Student: What is the target?

Tutor: It is a HicB family antitoxin from a type II toxin-antitoxin system of Bacillota, possibly just one domain of the protein. The site in question spans strands, helices and loops, mixing acidic and hydrophobic side chains.

Student: The target sequence is: MDKYLFFAKFTVAEEGGYCISFPELEGCFSECDTIEEGMKNAKEVLELFLWGLEEDEEDIPNSMKPEDIELEKGEFLIPISVYMPIVREEMNNKTVNKNLTLPYWLNKEAMKHKINFSQILQEGLKEVLGITEKKRV

The starting design, a 91-residue minibinder, is: EIIIETDMSKEEAIEYFKELLEEARESGEAENVLLKLPGGKRLRLWYMPSRESLAIAFRSKKKRMMLNLGKYKLEEAEKKIEKIVDKAFSQ

In silico complex, binder last:
């Protein structure tokens, strides 16, 4: 399935701005200070959530008709559309999956010292490949 | 994407993601790290500076949660990481 439309439910937040949820997608949340920001954030979280469902091989629920969604005082709906081929392409182009296997003792010590595995791996690869790069100050 | 199997506690995972975010923001490099925790729990952080996007996700057998953190300042993002991970683990 390549195209989806879900209604984002905007709820006025006590601290100002809005909380964003999707009635059919339990656990899919965002926030905003303005409606324009909220539309951007809702689209991003929806895209990531649906991509996560696809990667986990889970079913994506059907969207409800907007008239069937119950709204409380201070809530409103904004339709959010997603075109998944663009999302899939972006995710594939920006990530390379790496499974790491470490001796138990080494993994435990690294985690205990809160080591940034991604940074260490990159530094190690650059060293081995003879790439020199200015580190952060 | 980096996938790490680990026996981290919830608190250790929170601290790991905070440090990961600090380093990634400083370097400007994207991150996509998945922690596979005991009990079939999974916790993921996405940092995509080209989209100005930060999200954190939790997955277990019973529950899936995700929060897009957007353009929050580092301190606000770290606080929200704590809150959503705590909520996700509270079952």
């Amino acid at each position: 399935m390549d195209k989806y439309l879900f209604f984002a439910k905007f709820t006025v937040a006590e601290e100002g701005g809005y909380c964003i949820s999707f009635p059919e997608l339990e656990g899919c949340f965002s926030e905003c200070d303005t409606i324009e920001e909220g539309m951007k954030n809702a689209k991003e979280v929806l895209e990531l959530f649906l991509w996560g469902l696809e990667e986990d091989e889970e079913d994506i629920p059907n969207s409800m008709k907007p008239e069937d969604i119950e709204l409380e005082k201070g809530e409103f709906l904004i339709p959010i559309s997603v075109y998944m081929p663009i999302v899939r392409e972006e995710m594939n182009n920006k990530t390379v999956n790496k499974n790491l296997t470490l001796p138990y003792w080494l993994n435990k010590e690294a985690m205990k010292h809160k080591i940034n595995f991604s940074q260490i791996l990159q530094e190690g690869l650059k060293e081995v490949l003879g790439i020199t790069e200015k580190k952060r100050v | 994407e980096i996938i790490i199997e680990t026996d981290m506690s919830k608190e250790e995972a929170i601290e790991y993601f905070k440090e990961l975010l600090e380093e990634a923001r400083e370097s400007g490099e994207a991150e996509n790290v998945l922690l596979k925790l005991p009990g079939g729990k999974r916790l993921r952080l996405w940092y995509m500076p080209s989209r100005e996007s930060l999200a954190i996700a939790f997955r277990s057998k019973k529950k899936r949660m995700m929060l897009n953190l957007g353009k929050y300042k580092l301190e606000e993002a770290e606080k929200k990481i704590e809150k959503i991970v705590d909520k996700a683990f509270s079952q």

Tutor: All the structures and binding outcomes here are computed predictions, not measurements. Every substitution is in the binder, and the start is our current lead.

Student: Is I4L with E19L likely to harm binding?

Tutor: No, it is likely neutral. Ile4 in the first strand becomes an isomer, and Glu19 in the first helix loses its charge. Neither the start nor this design has a reliable pose, so contacts cannot explain the result.

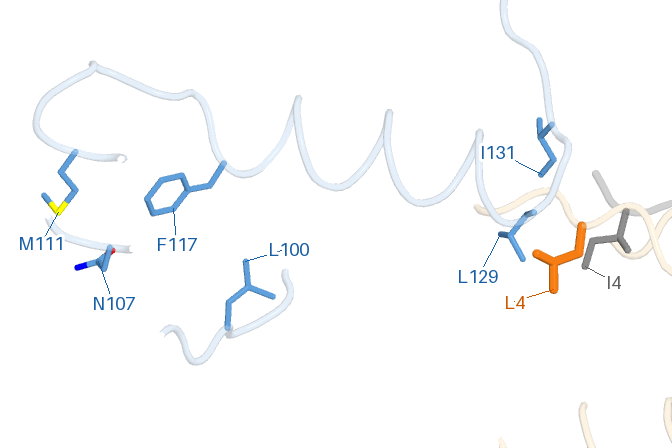
I4L near target Leu100, Met111 and Phe117, with the old side chain gray, the new one orange and target residues blue. These views use one predicted model apiece and draw its polar contacts as dashes; some don't hold up in repeat predictions, and the text doesn't count them.

Student: What affinity change is expected for E5L with R64Y?

Tutor: A decrease. Charged residues in the first and fifth strands give way to greasier ones, but with no trustworthy pose the cause is unclear.

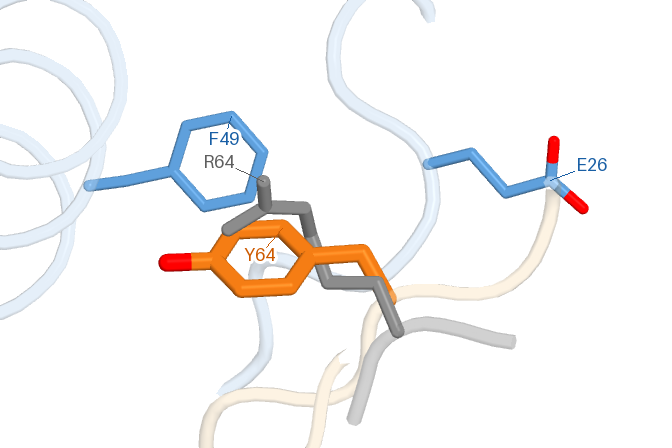
R64Y near target Glu26 and Phe49, with the old binder laid onto the new pose.

Student: Which way does predicted affinity move with E29A, E31Q and K80E?

Tutor: It stays about level. These alter charges in a loop, the second strand and the second helix, and the binder's placement remains uncertain.

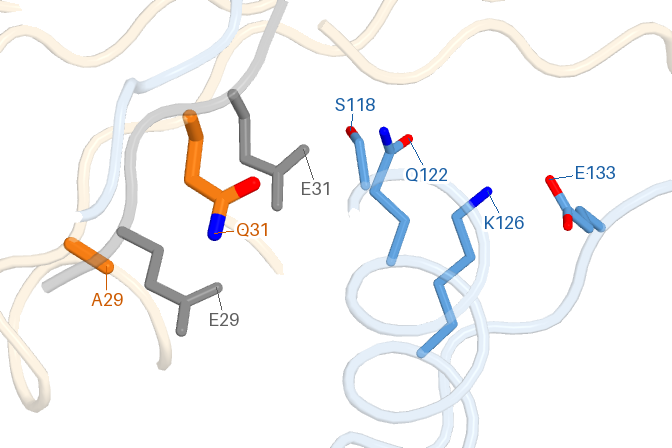
E29A and E31Q near target Ser118, Gln122, Lys126 and Glu133.

Student: Is E15F with E26D predicted to be favourable?

Tutor: It comes out neutral. The first helix gains an aromatic ring and has one acid shortened, without settling the pose.

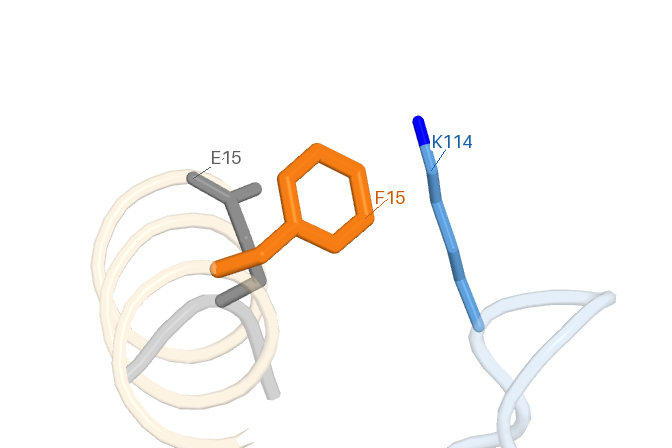
E15F near target Lys114.

Student: How does L20V with E31D compare with the current lead?

Tutor: Its predicted affinity matches closely. Both side chains shorten, in the first helix and second strand, and there are still no dependable contacts. We keep the starting sequence.

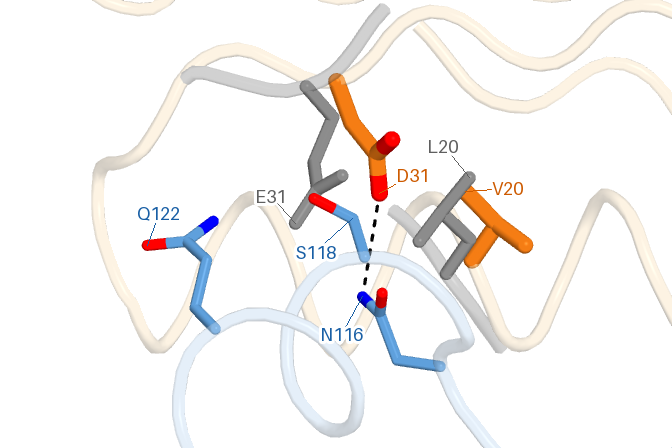
E31D and L20V near target Asn116, Ser118 and Gln122.

Student: Are S50E, N68H and G70S together likely to harm binding?

Tutor: No, they are likely very beneficial, and a defined pose appears. Binder His68, in the fifth strand, pairs its backbone with target Phe29. It also hydrogen-bonds to target Ser30 and Glu44 and packs against both, along with Asn41 and Val45. In the following loop, binder Ser70 hydrogen-bonds to target Glu37 and Asn41, while binder Glu50, in another loop, makes no lasting contact.

A ring that can both pack and hydrogen-bond plausibly suits this partly polar patch, though no substitution is tested alone. All three carry forward into the current lead.

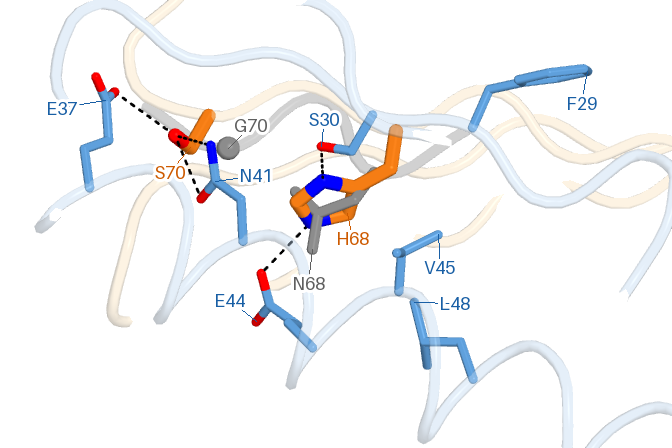
N68H and G70S near target Phe29, Ser30, Glu37, Asn41, Glu44 and Val45.

Student: What affinity change is expected for R44L, E50M and S70E?

Tutor: A large decrease. Binder position 70 trades its hydrogen bonds for a negative charge close to target Glu37, a plausible source of repulsion. Binder Leu44, in the third strand, loses arginine's slight touch on target Trp51, and Met50 stays uninvolved. The pose also shifts, and binder Met48 and Arg51 lose contacts with target Glu44, so the blame may be shared.

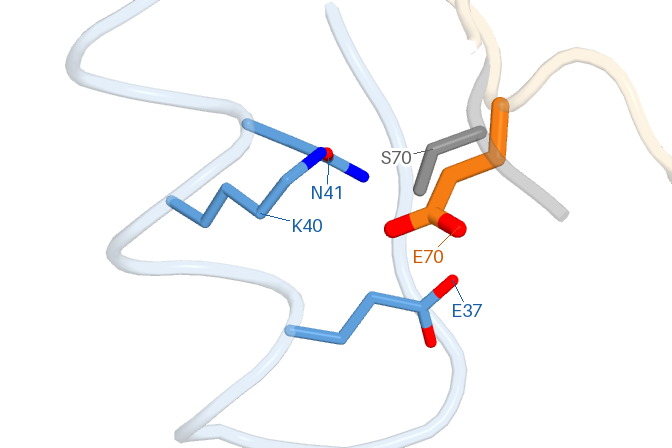
S70E near target Glu37, Lys40 and Asn41.

Student: Which way does predicted affinity move with L20I and E23M?

Tutor: Sharply downward. In the binder's first helix, Leu20 has no steady contact and Glu23 only grazes target Asn116 and Gln119. Both replacements pack against Asn116, so the added contact does not explain the loss. Perhaps hydrophobic groups suit that polar amide poorly.

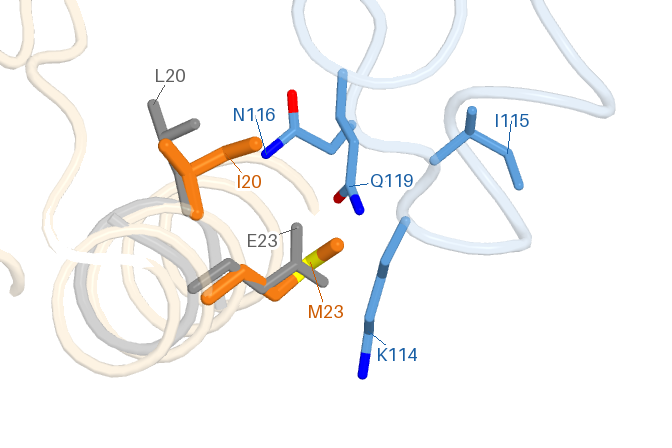
E23M and L20I near target Lys114, Ile115, Asn116 and Gln119.

Student: Is the combination of E1G, Y16F and E31L predicted to be favourable?

Tutor: No, strongly unfavourable. At the binder's tip, Gly1 removes an acid near target Glu55 but gives up packing on Asn97 and only brushes Val96. Binder position 16, in the first helix, loses light contact with target Ile115 and Phe117, and position 31 with Asn116 and Ser118. Binder Met48 also comes away from target Glu44 and Leu48. This design alone cannot show which substitution is responsible.

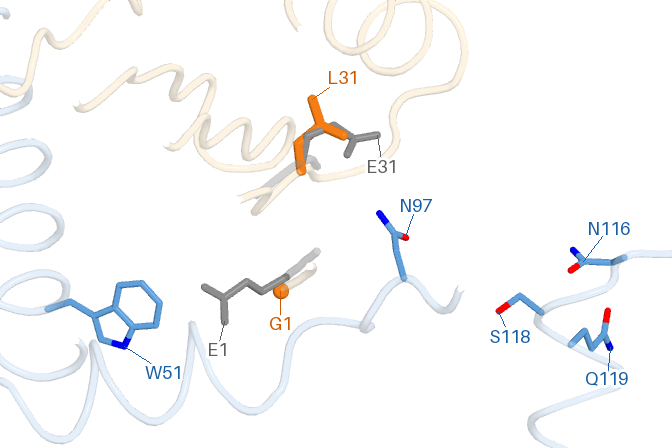
E1G and E31L near target Trp51, Asn97, Asn116, Ser118 and Gln119.

Student: How does Y16F with R42K compare with the current lead?

Tutor: It is predicted to outperform it. Where binder Tyr16 only skims the target, Phe16 packs against Met111 and Phe117. Dropping the hydroxyl may help the ring settle on this hydrophobic patch. Binder Lys42, in the third strand, keeps arginine's salt bridge to target Asp56. Elsewhere, binder Arg44 now packs on target Trp51, and binder Arg59 loses its bridge to Asp56.

Both substitutions carry forward. Since Y16F also appears in the previous, much weaker design, it cannot take the credit alone.

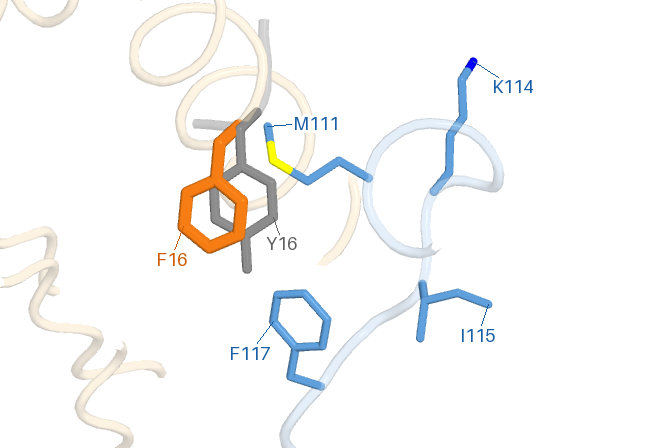
Y16F near target Met111, Lys114, Ile115 and Phe117.

Student: Is R64G with S70G likely to harm binding?

Tutor: Yes, likely harmful. Binder Arg64 lays its long side chain against target Phe49 and Leu53 and forms salt bridges with Asp56 and Glu58. Glycine can do neither and merely grazes target Glu26 and Gly27. Binder Gly70 also forfeits the hydrogen bond to target Glu37. Either loss could account for the drop.

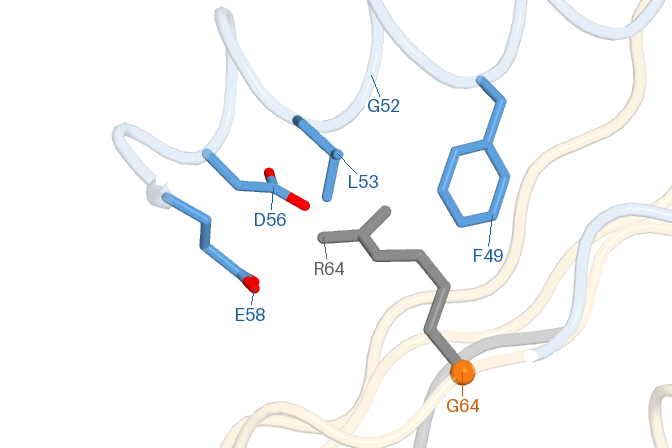
R64G near target Phe49, Leu53, Asp56 and Glu58.

Student: What affinity change is expected for M8G, E23S and E31D?

Tutor: A large decrease. Binder Met8, in a loop, packs on target Met111, and glycine removes that contact. The shorter binder Ser23 and Asp31 lose their faint contacts around target Asn116. Lost hydrophobic packing is a reasonable suspect, though it is not isolated.

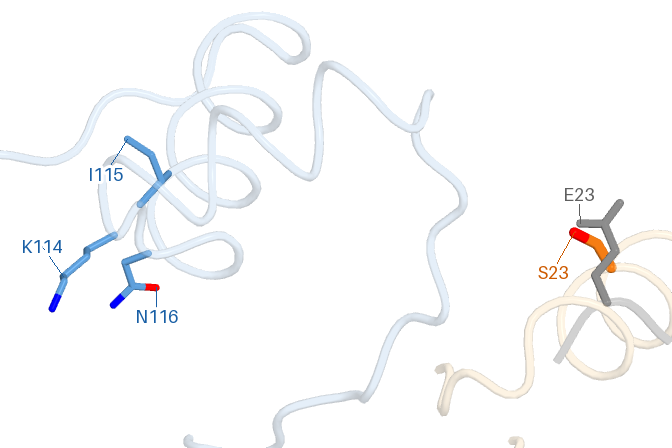
E23S near target Lys114, Ile115 and Asn116.

Student: Which way does predicted affinity move with D7N, E31L and K73T?

Tutor: Steeply downward, and the pose becomes unreliable. In the current lead, binder loop residues Asp7 and Lys73 have no steady target contact, and binder Glu31 only brushes target Asn116 and Ser118. Such contacts do not explain so large a fall, although E31L now features in two much weaker designs.

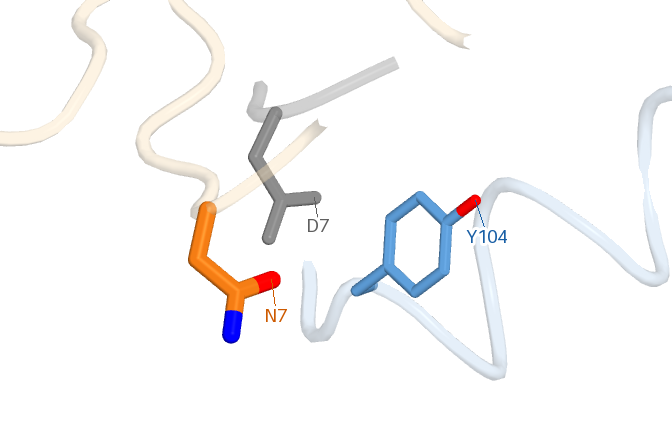
D7N near target Tyr104.

Student: Is E12G with M48A predicted to be favourable?

Tutor: No, strongly unfavourable, again without a dependable pose. In the current lead, binder Glu12 hydrogen-bonds to target Tyr104, and binder Met48, in the third strand, packs on target Glu44 and Leu48. The small replacements probably remove support at two separate places, and glycine may also loosen the first helix.

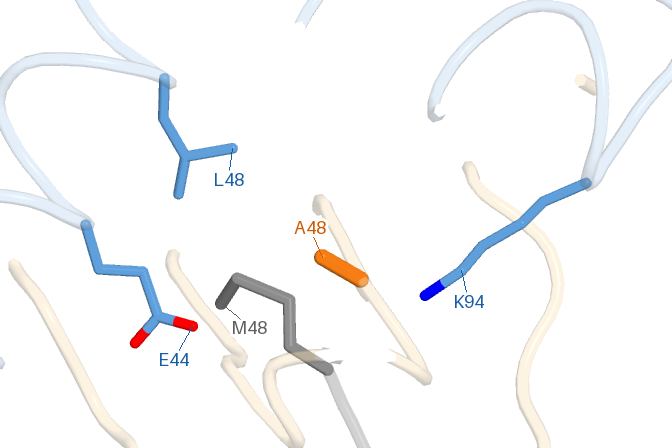
M48A near target Glu44, Leu48 and Lys94, with the variant laid onto the earlier design's pose.

Student: How does the design with E1D, K42L and Y72P compare with the current lead?

Tutor: Its predicted affinity falls far short. Binder Asp1 still contacts target Thr95 and Asn97, though it loses the hydrogen bond to Asn97. Binder Leu42 cannot keep the salt bridge to target Asp56, and binder Arg44 comes off target Trp51. Binder loop position 72 has no steady contact either way, but proline could distort the backbone. The lost bridge is just one plausible cause.

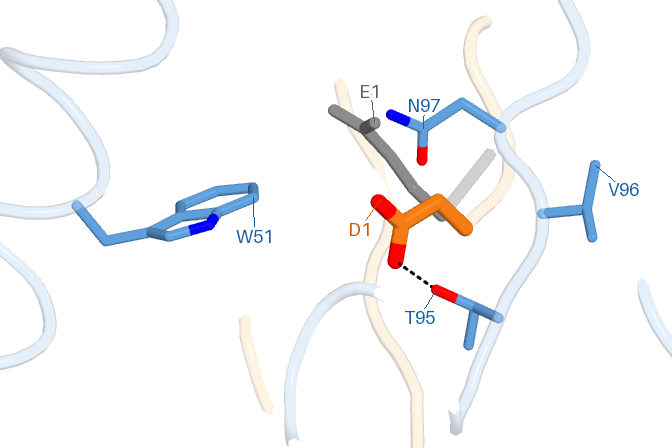
E1D near target Trp51, Thr95, Val96 and Asn97.

Student: Is E1G with Y72F likely to harm binding?

Tutor: No, it is likely neutral. Binder Glu1 hydrogen-bonds to target Thr95 and Asn97 but sits near the like charge of Glu55. Gly1 instead makes backbone hydrogen bonds with target Val96, Asn97 and Lys98, which may be an even trade. Binder Phe72, like the tyrosine, makes no lasting contact. The current lead stays, and the result suggests that E1G alone does not explain the earlier loss with Y16F and E31L.

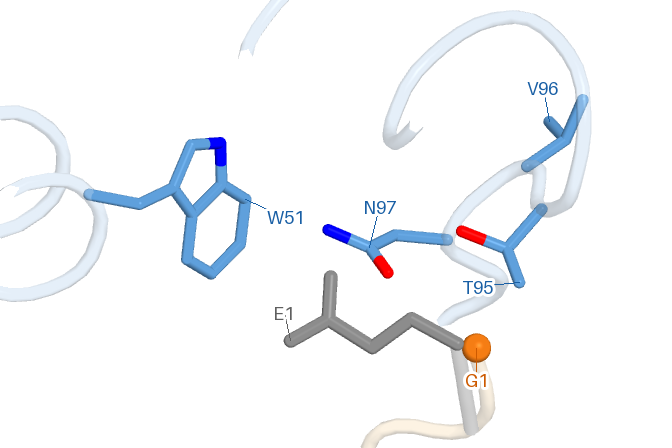
E1G near target Trp51, Thr95, Val96 and Asn97.

Student: What affinity change is expected for E12D, E31Y and S53A?

Tutor: A decrease. Binder Asp12 keeps the hydrogen bond to target Tyr104 and adds packing, while binder Tyr31 gains a hydrogen bond to target Asn116. However, binder Ala53, in the fourth strand, lacks the hydroxyl that bonds to target Glu44. That loss may outweigh the gains, though position 31 is also a suspect.

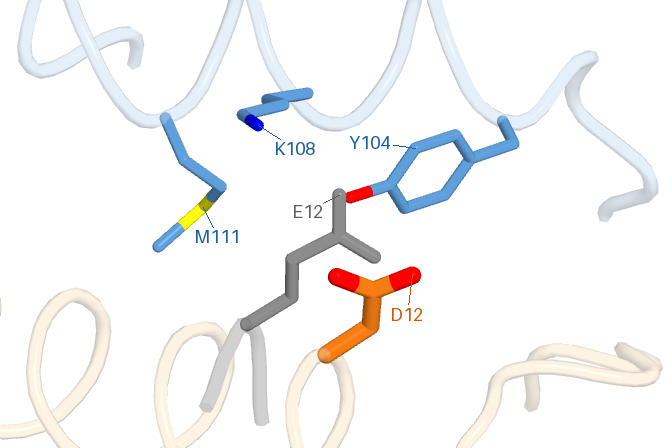
E12D near target Tyr104, Lys108 and Met111.

Student: Which design is best overall?

Tutor: The one carrying Y16F, R42K, S50E, N68H and G70S. It has a confidently modelled interface and is predicted to bind far better than the start.

Its sequence is: EIIIETDMSKEEAIEFFKELLEEARESGEAENVLLKLPGGKKLRLWYMPERESLAIAFRSKKKRMMLHLSKYKLEEAEKKIEKIVDKAFSQ

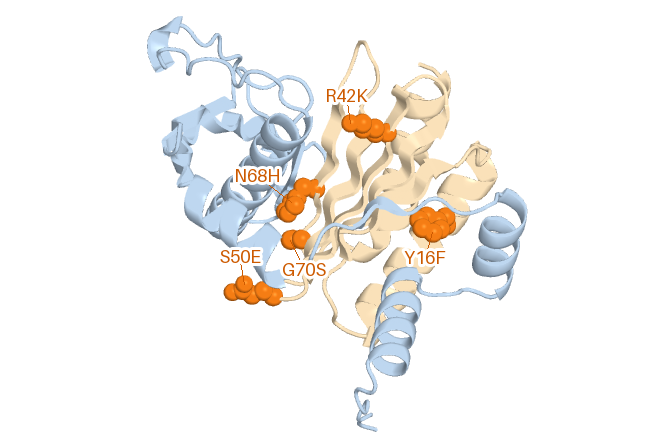
The whole final complex, with the target pale blue, the binder pale orange and side chains that differ from the start as orange spheres.

Student: So what does this target want from a binder?

Tutor: The predictions favour backbone pairing in two places: binder Met66 and His68 with target Gly27 and Phe29, and binder Ile3 with target Lys98 and Leu100. Hydrophobic side chains support this, with binder Ile4, Met8 and Phe16 covering the target's Met111 and Phe117 patch, and binder Trp46, Met48 and Met66 surrounding target Leu48.

Facing the target's acids, the predictions favour positive charges and hydrogen-bond donors. Binder Lys42, Arg59 and Arg64 meet target Asp56 and Glu58, binder Arg51, Ser53 and His68 meet target Glu44, and binder Ser70 meets target Glu37. An acid at binder position 12 bonds to target Tyr104.

The substitutions come in groups, so single-position advice is inference. Still, the predictions argue against an acid at binder position 70, removing the charge at 42 or 64, and cutting back the side chains at 8, 48 or 53. They also favour keeping binder Glu23 and Glu31 despite their slight contacts, since every design that replaces either in a confidently placed binder fares worse.